Side-chain choices in a minibinder for a putative pre-16S rRNA nuclease

How does a small helical protein cover a surface where exposed aromatic and aliphatic side chains lie among hydroxyls, charges and backbone groups? It has to shield the greasy parts from water without crowding them or leaving their polar neighbors unpaired. That is the problem posed by this site on a putative pre-16S rRNA nuclease from the Patescibacteria group.

Target sequence: MRYLGIDYGTKKVGLALSDENAQMGFPRGILPNDPELLPKIIALIAERSVGGIVMGESLALDGSENPVAHEAKTFATRLTDATGIAVSWEPEVFTTREARRMQEPSERSRKPQSRADVDDSAAALILTSFLSRPKP

Starting binder, 74 residues: SAERERIREYALRLARIAYRRARRSGMSVAEFKRKARAFLFRFLKKGARLFRSEADIRGEVDSIIDEAIREANQ

Folding the sequences together gives this model.
């Protein structure tokens, strides 16, 4: 069974695909978060015979609402409704409470040159983390 | 072996990504190393047949982490 990993952002979405044996996640590209996002992901799922979906879980540290998390959950519901595939959520391991709280709209002059590449690479990290969980 | 070498290169890519994300979020190097060891060990253990022992896996994990950090500091 092949898995799709999704790193959901308000402006763009990073994608990763697993191998057929669901052992490793590989970066698959970045899509803008616009009205064509859902149709494009549905098409990719059909084209690559995806049977499972993993999304990165954005957690509020103090219980406050996270607008990105709400948007991601809404997207996941639409994706499940369209495909019949339930979304599994994977906590982001390589981040801090403060970074999660400051996701929006912190726009200082921090602009990594390879931000786009990191997003689908982050999806691969999220996906491989999920696929590497010990069995219960 | 060629398979072990490919797995290591993939794991190194993951470690580079993880380190960049951890540092961007303000995570300390020490906390990154703890999380990366756990993550990479679980990943490499899935290919345990490619390694002589768990100690061999841990040595590979530490080598990968150290390389990812050294590269980021260049």
């Amino acid at each position: 069974m092949r898995y799709l990993g999704i790193d959901y952002g308000t402006k763009k979405v990073g994608l990763a695909l697993s191998d057929e044996n669901a052992q490793m996640g590989f970066p698959r590209g970045i899509l803008p978060n616009d009205p064509e996002l859902l149709p494009k992901i549905i098409a990719l799922i059909a084209e690559r015979s995806v049977g499972g979906i993993v999304m990165g879980e954005s957690l509020a540290l103090d219980g406050s609402e996270n607008p990105v998390a709400h948007e991601a959950k809404t997207f996941a519901t639409r994706l499940t409704d369209a495909t019949g595939i339930a979304v599994s959520w994977e906590p982001e391991v390589f981040t801090t409470r403060e970074a999660r709280r400051m996701q929006e709209p912190s726009e200082r002059s921090r602009k990594p040159q390879s931000r786009a590449d990191v997003d689908d690479s982050a999806a691969a990290l999220i996906l491989t983390s999920f696929l590497s969980r010990p069995k219960p | 072996s060629a398979e072990r070498e490919r797995i290591r290169e993939y794991a190194l890519r993951l470690a580079r990504i993880a380190y960049r994300r951890a540092r961007r979020s303000g995570m300390s190097v020490a906390e990154f190393k703890r999380k990366a060891r756990a993550f990479l060990f679980r990943f490499l253990k899935k290919g345990a047949r490619l390694f002589r022992s768990e100690a061999d896996i841990r040595g590979e994990v530490d080598s990968i982490i150290d390389e990812a950090i050294r590269e980021a500091n260049q």

All structures and outcomes here come from a structural model, so they are plausible predictions that no measurement has checked. Each variant is compared with the baseline, the best design up to that point.

1. What happens with A18M, which lengthens a helix 1 alanine lying against the target's Phe94 and Leu125? Result: The variant is predicted to bind worse, and the start remains the baseline. The model finds no reliable placement for the binder. Methionine probably needs more room than this spot offers.

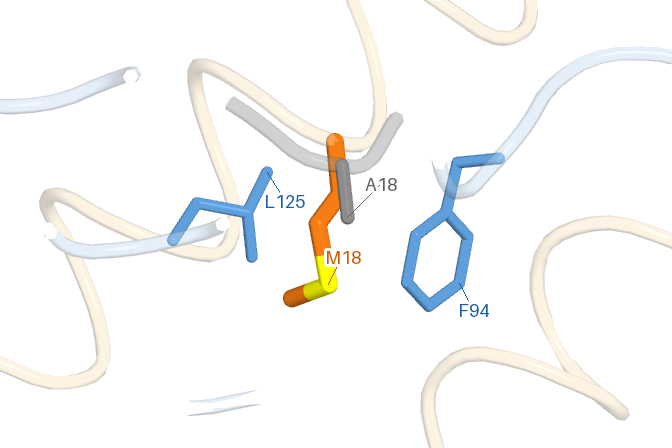
A18M beside target Phe94 and Leu125, with the old side chain gray, the new one orange and target residues blue. Here and below, any dashes link polar atoms that lie close in one sampled model; the discussion ignores those that don't recur across predictions.

2. The binder's Arg21, in helix 1, only grazes target Glu92, Phe94, Ala122 and Leu125; what does R21A do? Result: Computed binding goes down, so arginine stays. The bound arrangement becomes uncertain. The long, charged side chain may contribute more than its light contacts suggest, perhaps through attraction to Glu92.

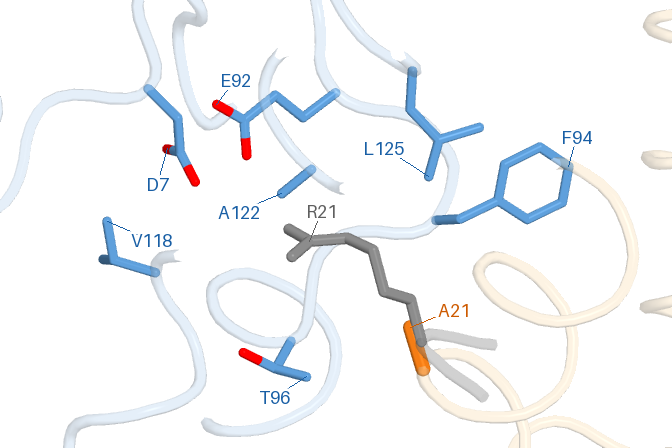
R21A with nearby target residues, including Glu92, Phe94, Ala122 and Leu125.

3. In helix 2, the binder's Phe32 rests on target Phe94. How does F32I fare? Result: It is disfavored by the calculation and set aside. No dependable complex emerges. Isoleucine is also hydrophobic, but its shorter, branched shape may be a poor substitute for one ring meeting another.

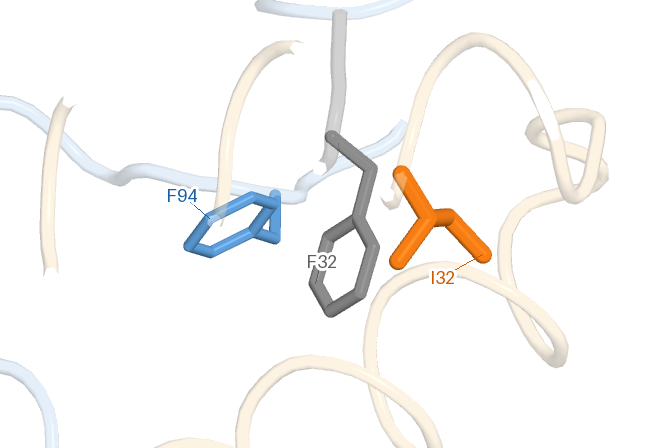
F32I next to target Phe94.

4. What about K35V, which replaces a helix 2 lysine that also touches target Phe94? Result: This variant is inferior by the score, and lysine is kept. The model cannot settle where the binder sits. Lysine carries its charge on a long hydrocarbon stem, which may reach across the ring as valine cannot.

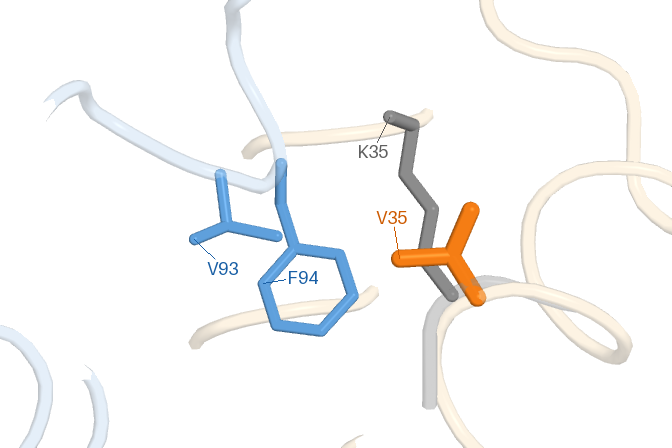
K35V alongside target Val93 and Phe94.

5. The binder's Ala36 is another helix 2 neighbor of target Phe94. What comes of adding a hydroxyl with A36S? Result: Computed binding drops, leaving the baseline unchanged. There is no trustworthy structure to inspect, but a snug, nonpolar space would plausibly suit a methyl better than a slightly larger group that needs a hydrogen bond.

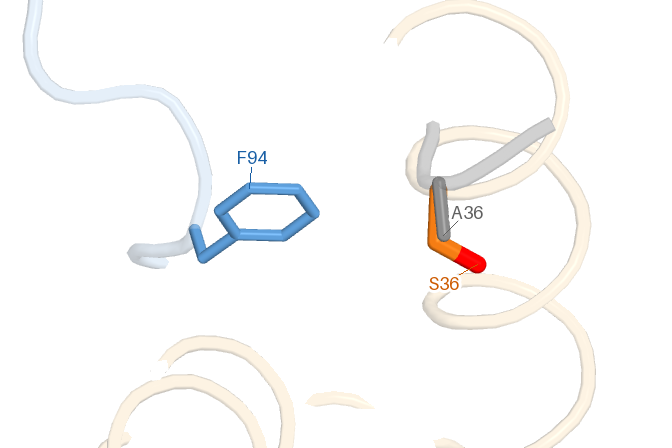
A36S near target Phe94.

6. How does the design respond to F39V, where a helix 2 ring spans target Phe94, Leu125, Thr128 and Ser129? Result: The calculation disfavors the mutation, and it is dropped. The binder's position is left in doubt. Valine may be too short to reach the target, and branching close to the backbone suits helices poorly.

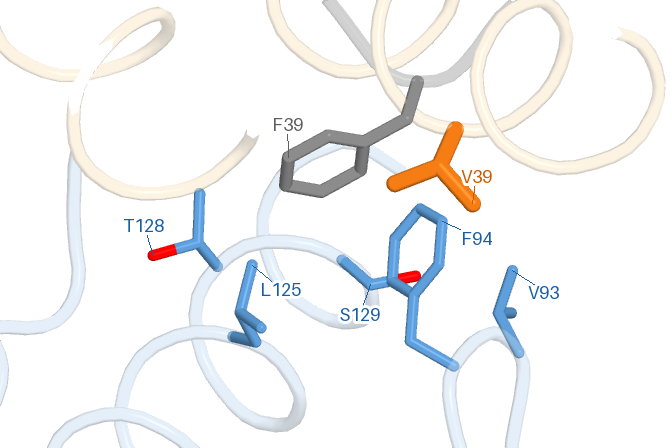
F39V among target Val93, Phe94, Leu125, Thr128 and Ser129.

7. The binder's Arg13, in helix 1, has no lasting contact with the target. What does R13F change? Result: The variant is predicted to bind far better and becomes the baseline. Phe13 lies against target Pro27. Elsewhere, binder Arg21 gains a hydrogen bond to the backbone of target Asp117, and binder Arg42 gains one to target Ser129, while binder Lys46 leaves target Gln23. Aromatic faces pair well with proline rings, so the gain likely comes from extending the hydrophobic interface.

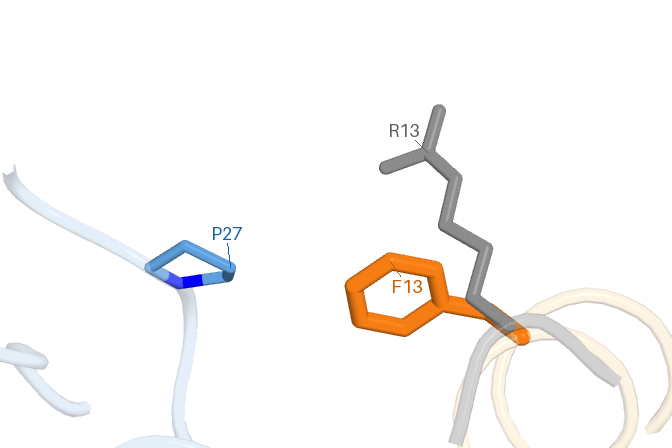
R13F beside target Pro27.

8. What follows from R6L, at a helix 1 arginine that just brushes target Met24? Result: Computed binding falls sharply, so the baseline keeps Arg6. Leucine finds no consistent partner. The salt bridge from binder Arg20 to target Asp119 disappears, and binder Arg21 loses its hold on target Asp117 and Ala122. These distant changes could reflect a shift of the helix, though the local contacts do not explain so large a loss.

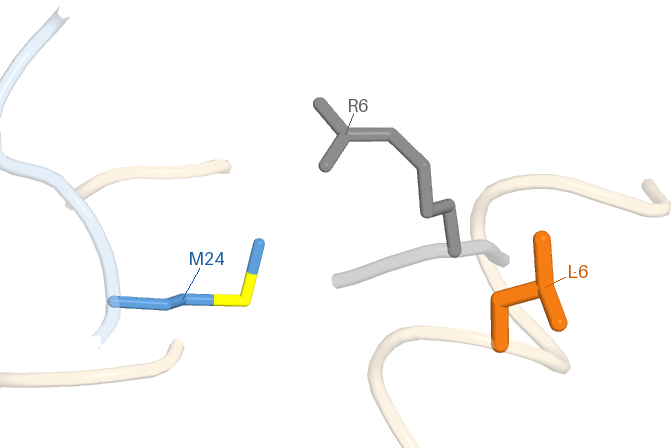
R6L near target Met24.

9. At the end of helix 1, binder Ser25 touches target Thr95 and hydrogen-bonds through its backbone to target Thr96. Where does S25N lead? Result: Computed binding is about the same, and serine is retained. Asparagine still touches Thr95 and bonds to the backbone of target Phe94. Binder Arg21 gains a salt bridge with target Asp7 and binder Lys35 meets target Val93, but the binder's Arg20 bridge is lost. The exchanges may simply cancel.

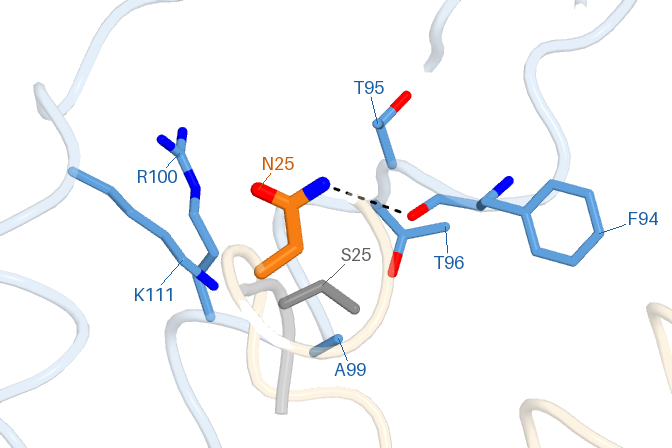
S25N with surrounding target residues, including Phe94, Thr95 and Thr96.

10. What if A36Y puts an aromatic ring where the binder's alanine meets target Phe94? Result: The variant is far inferior by the score and is not carried forward. No convincing bound arrangement appears. Tyrosine probably overfills the space, and together with serine it points to a need for something small and nonpolar.

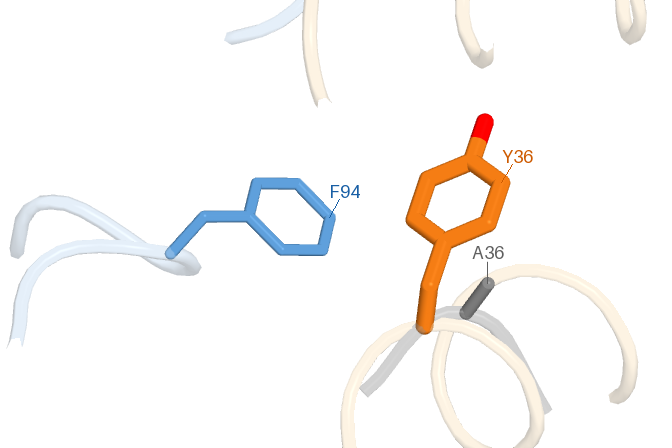
A36Y next to target Phe94.

11. How does F13E fare, exchanging the binder's ring on target Pro27 for a carboxylate? Result: It is predicted to bind far worse, so Phe13 stays. Glutamate makes no sustained target contact, and binder Arg20 loses its bridge to target Asp119. Side chains of both charges now trail phenylalanine, which suggests that covering the proline is what counts.

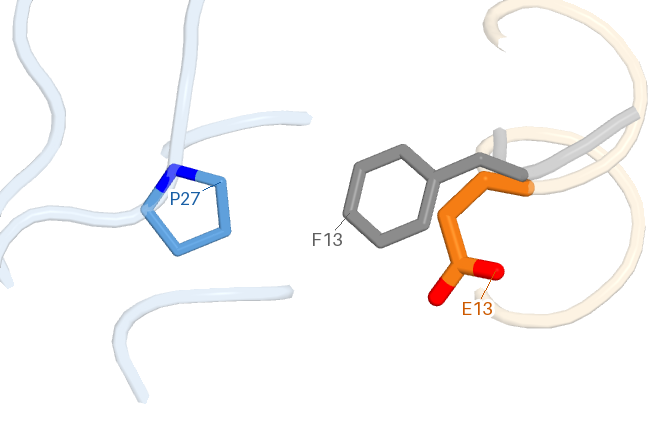
F13E beside target Pro27.

12. What does A18W do in place of the binder's methyl against target Phe94 and Leu125? Result: The calculation strongly disfavors it, and alanine remains. The binder cannot be placed with any certainty. As with methionine, the likely trouble is bulk that holds helix 1 away from the target.

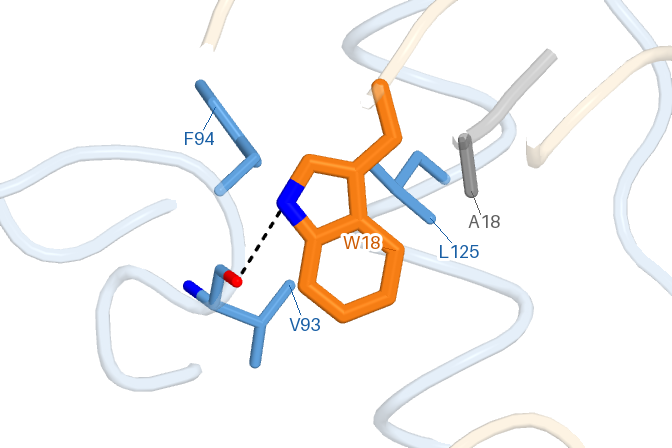
A18W with target Val93, Phe94 and Leu125.

13. The binder's Leu14, in helix 1, sits against target Leu125 and Thr128. What is the effect of L14N? Result: Computed binding goes down steeply, and the baseline stands. The model yields no reliable complex. Asparagine has a similar branching pattern, but its polar amide is presumably costly to bury against the target's leucine.

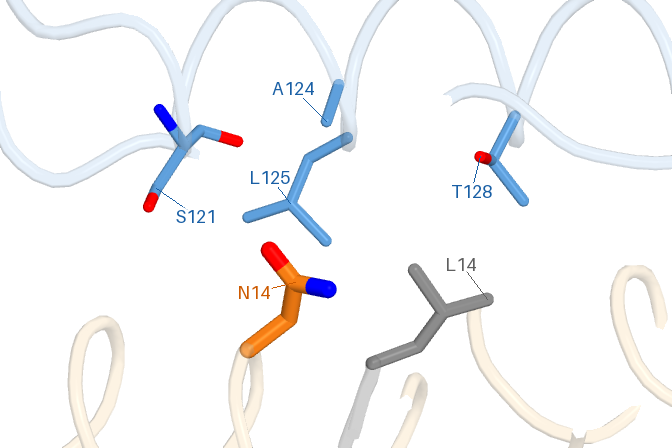
L14N facing target Ser121, Ala124, Leu125 and Thr128.

14. What happens when F43G removes the helix 2 side chain that contacts target Met24 and Thr128? Result: By the score this variant is much inferior, and it is discarded. Its binding geometry is unresolved. Glycine both removes packing surface and tends to loosen helices, and either effect could contribute.

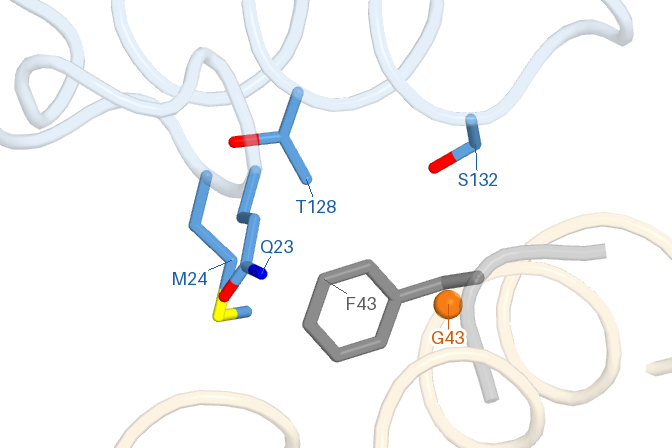
F43G near target Gln23, Met24, Thr128 and Ser132.

15. And F43Y, which adds a hydroxyl to that same ring beside target Met24 and Thr128? Result: It is predicted to bind much worse, so phenylalanine is kept. Tyrosine touches target Thr128 and Ser132 but no longer Met24, and binder Arg20 and Arg21 lose their respective links to target Asp119 and Asp117. The hydroxyl may steer the ring away from the methionine, so both mutations here fit a need for nonpolar cover of Met24.

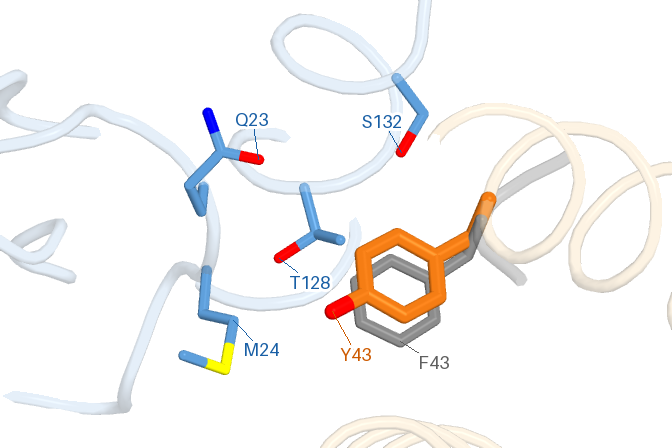
F43Y amid target Gln23, Met24, Thr128 and Ser132.

16. In the baseline, binder Phe39 contacts target Phe94, Leu125 and Ser129. What does F39L bring? Result: Computed binding goes up greatly, making this the new baseline. Leucine keeps Phe94 and Ser129 but gives up Leu125. Binder Lys35 gains contact with target Val93, while the binder's Arg20 bridge is lost and so appears dispensable. The contacts alone do not explain the size of the gain. Leucine may fit more easily than a rigid ring while reaching farther than valine, although valine was tried on an earlier baseline.

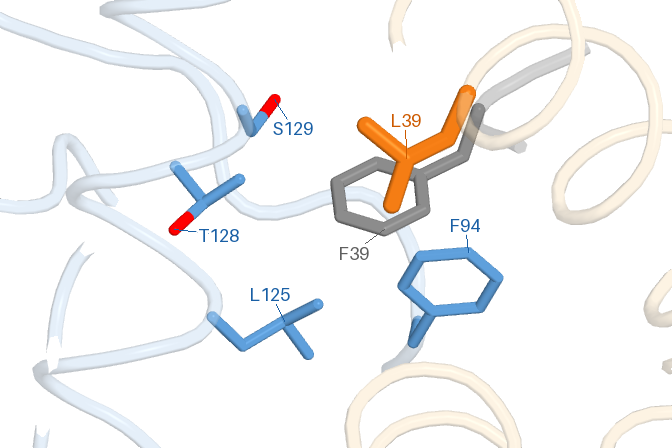
F39L with target Phe94, Leu125, Thr128 and Ser129.

The best design overall is R13F/F39L. It is predicted to bind far better than the start, and its interface is modelled with confidence.

Final sequence: SAERERIREYALFLARIAYRRARRSGMSVAEFKRKARALLFRFLKKGARLFRSEADIRGEVDSIIDEAIREANQ

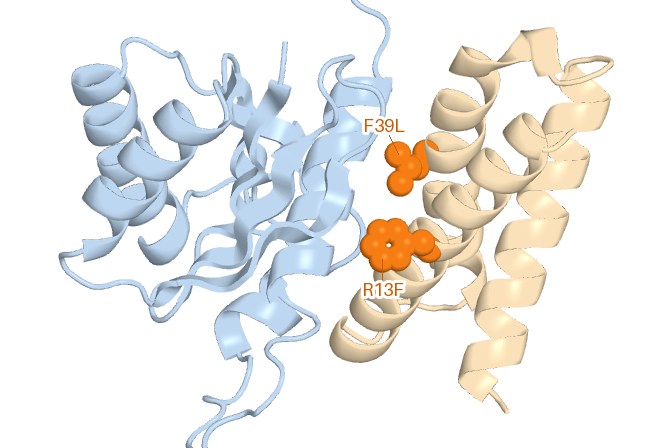
The whole final complex, with the target pale blue, the binder pale orange and the R13F/F39L side chains as orange spheres.

What, then, does this target want from a binder? The predictions favor a close-fitting enclosure for target Phe94, built from binder Ala18, Met27, Phe32, Lys35, Ala36 and Leu39, with a backbone hydrogen bond from binder Ala22. Among the residues tried, they prefer alanine at 18 and 36, a ring at 32, lysine's long stem at 35 and leucine at 39.

Beyond that enclosure, they favor nonpolar cover: binder Phe13 on target Pro27, binder Leu14 on target Leu125 and Thr128, and binder Phe43 on target Met24 and Thr128. Binder Tyr10, never varied, hydrogen-bonds to target Gly25 and Thr128. Long basic side chains supply further polar links, with binder Arg21, Arg42 and Lys46 reaching target Glu92, Ser129 and the Leu131 backbone, respectively.

The predictions argue against bulk at binder positions 18 and 36, polar groups at 13, 14, 36 and 43, glycine at 43, and side chains branched next to the backbone at 32, 35 and 39. They also favor keeping the binder's Arg6 and Arg21, even where their contacts look slight.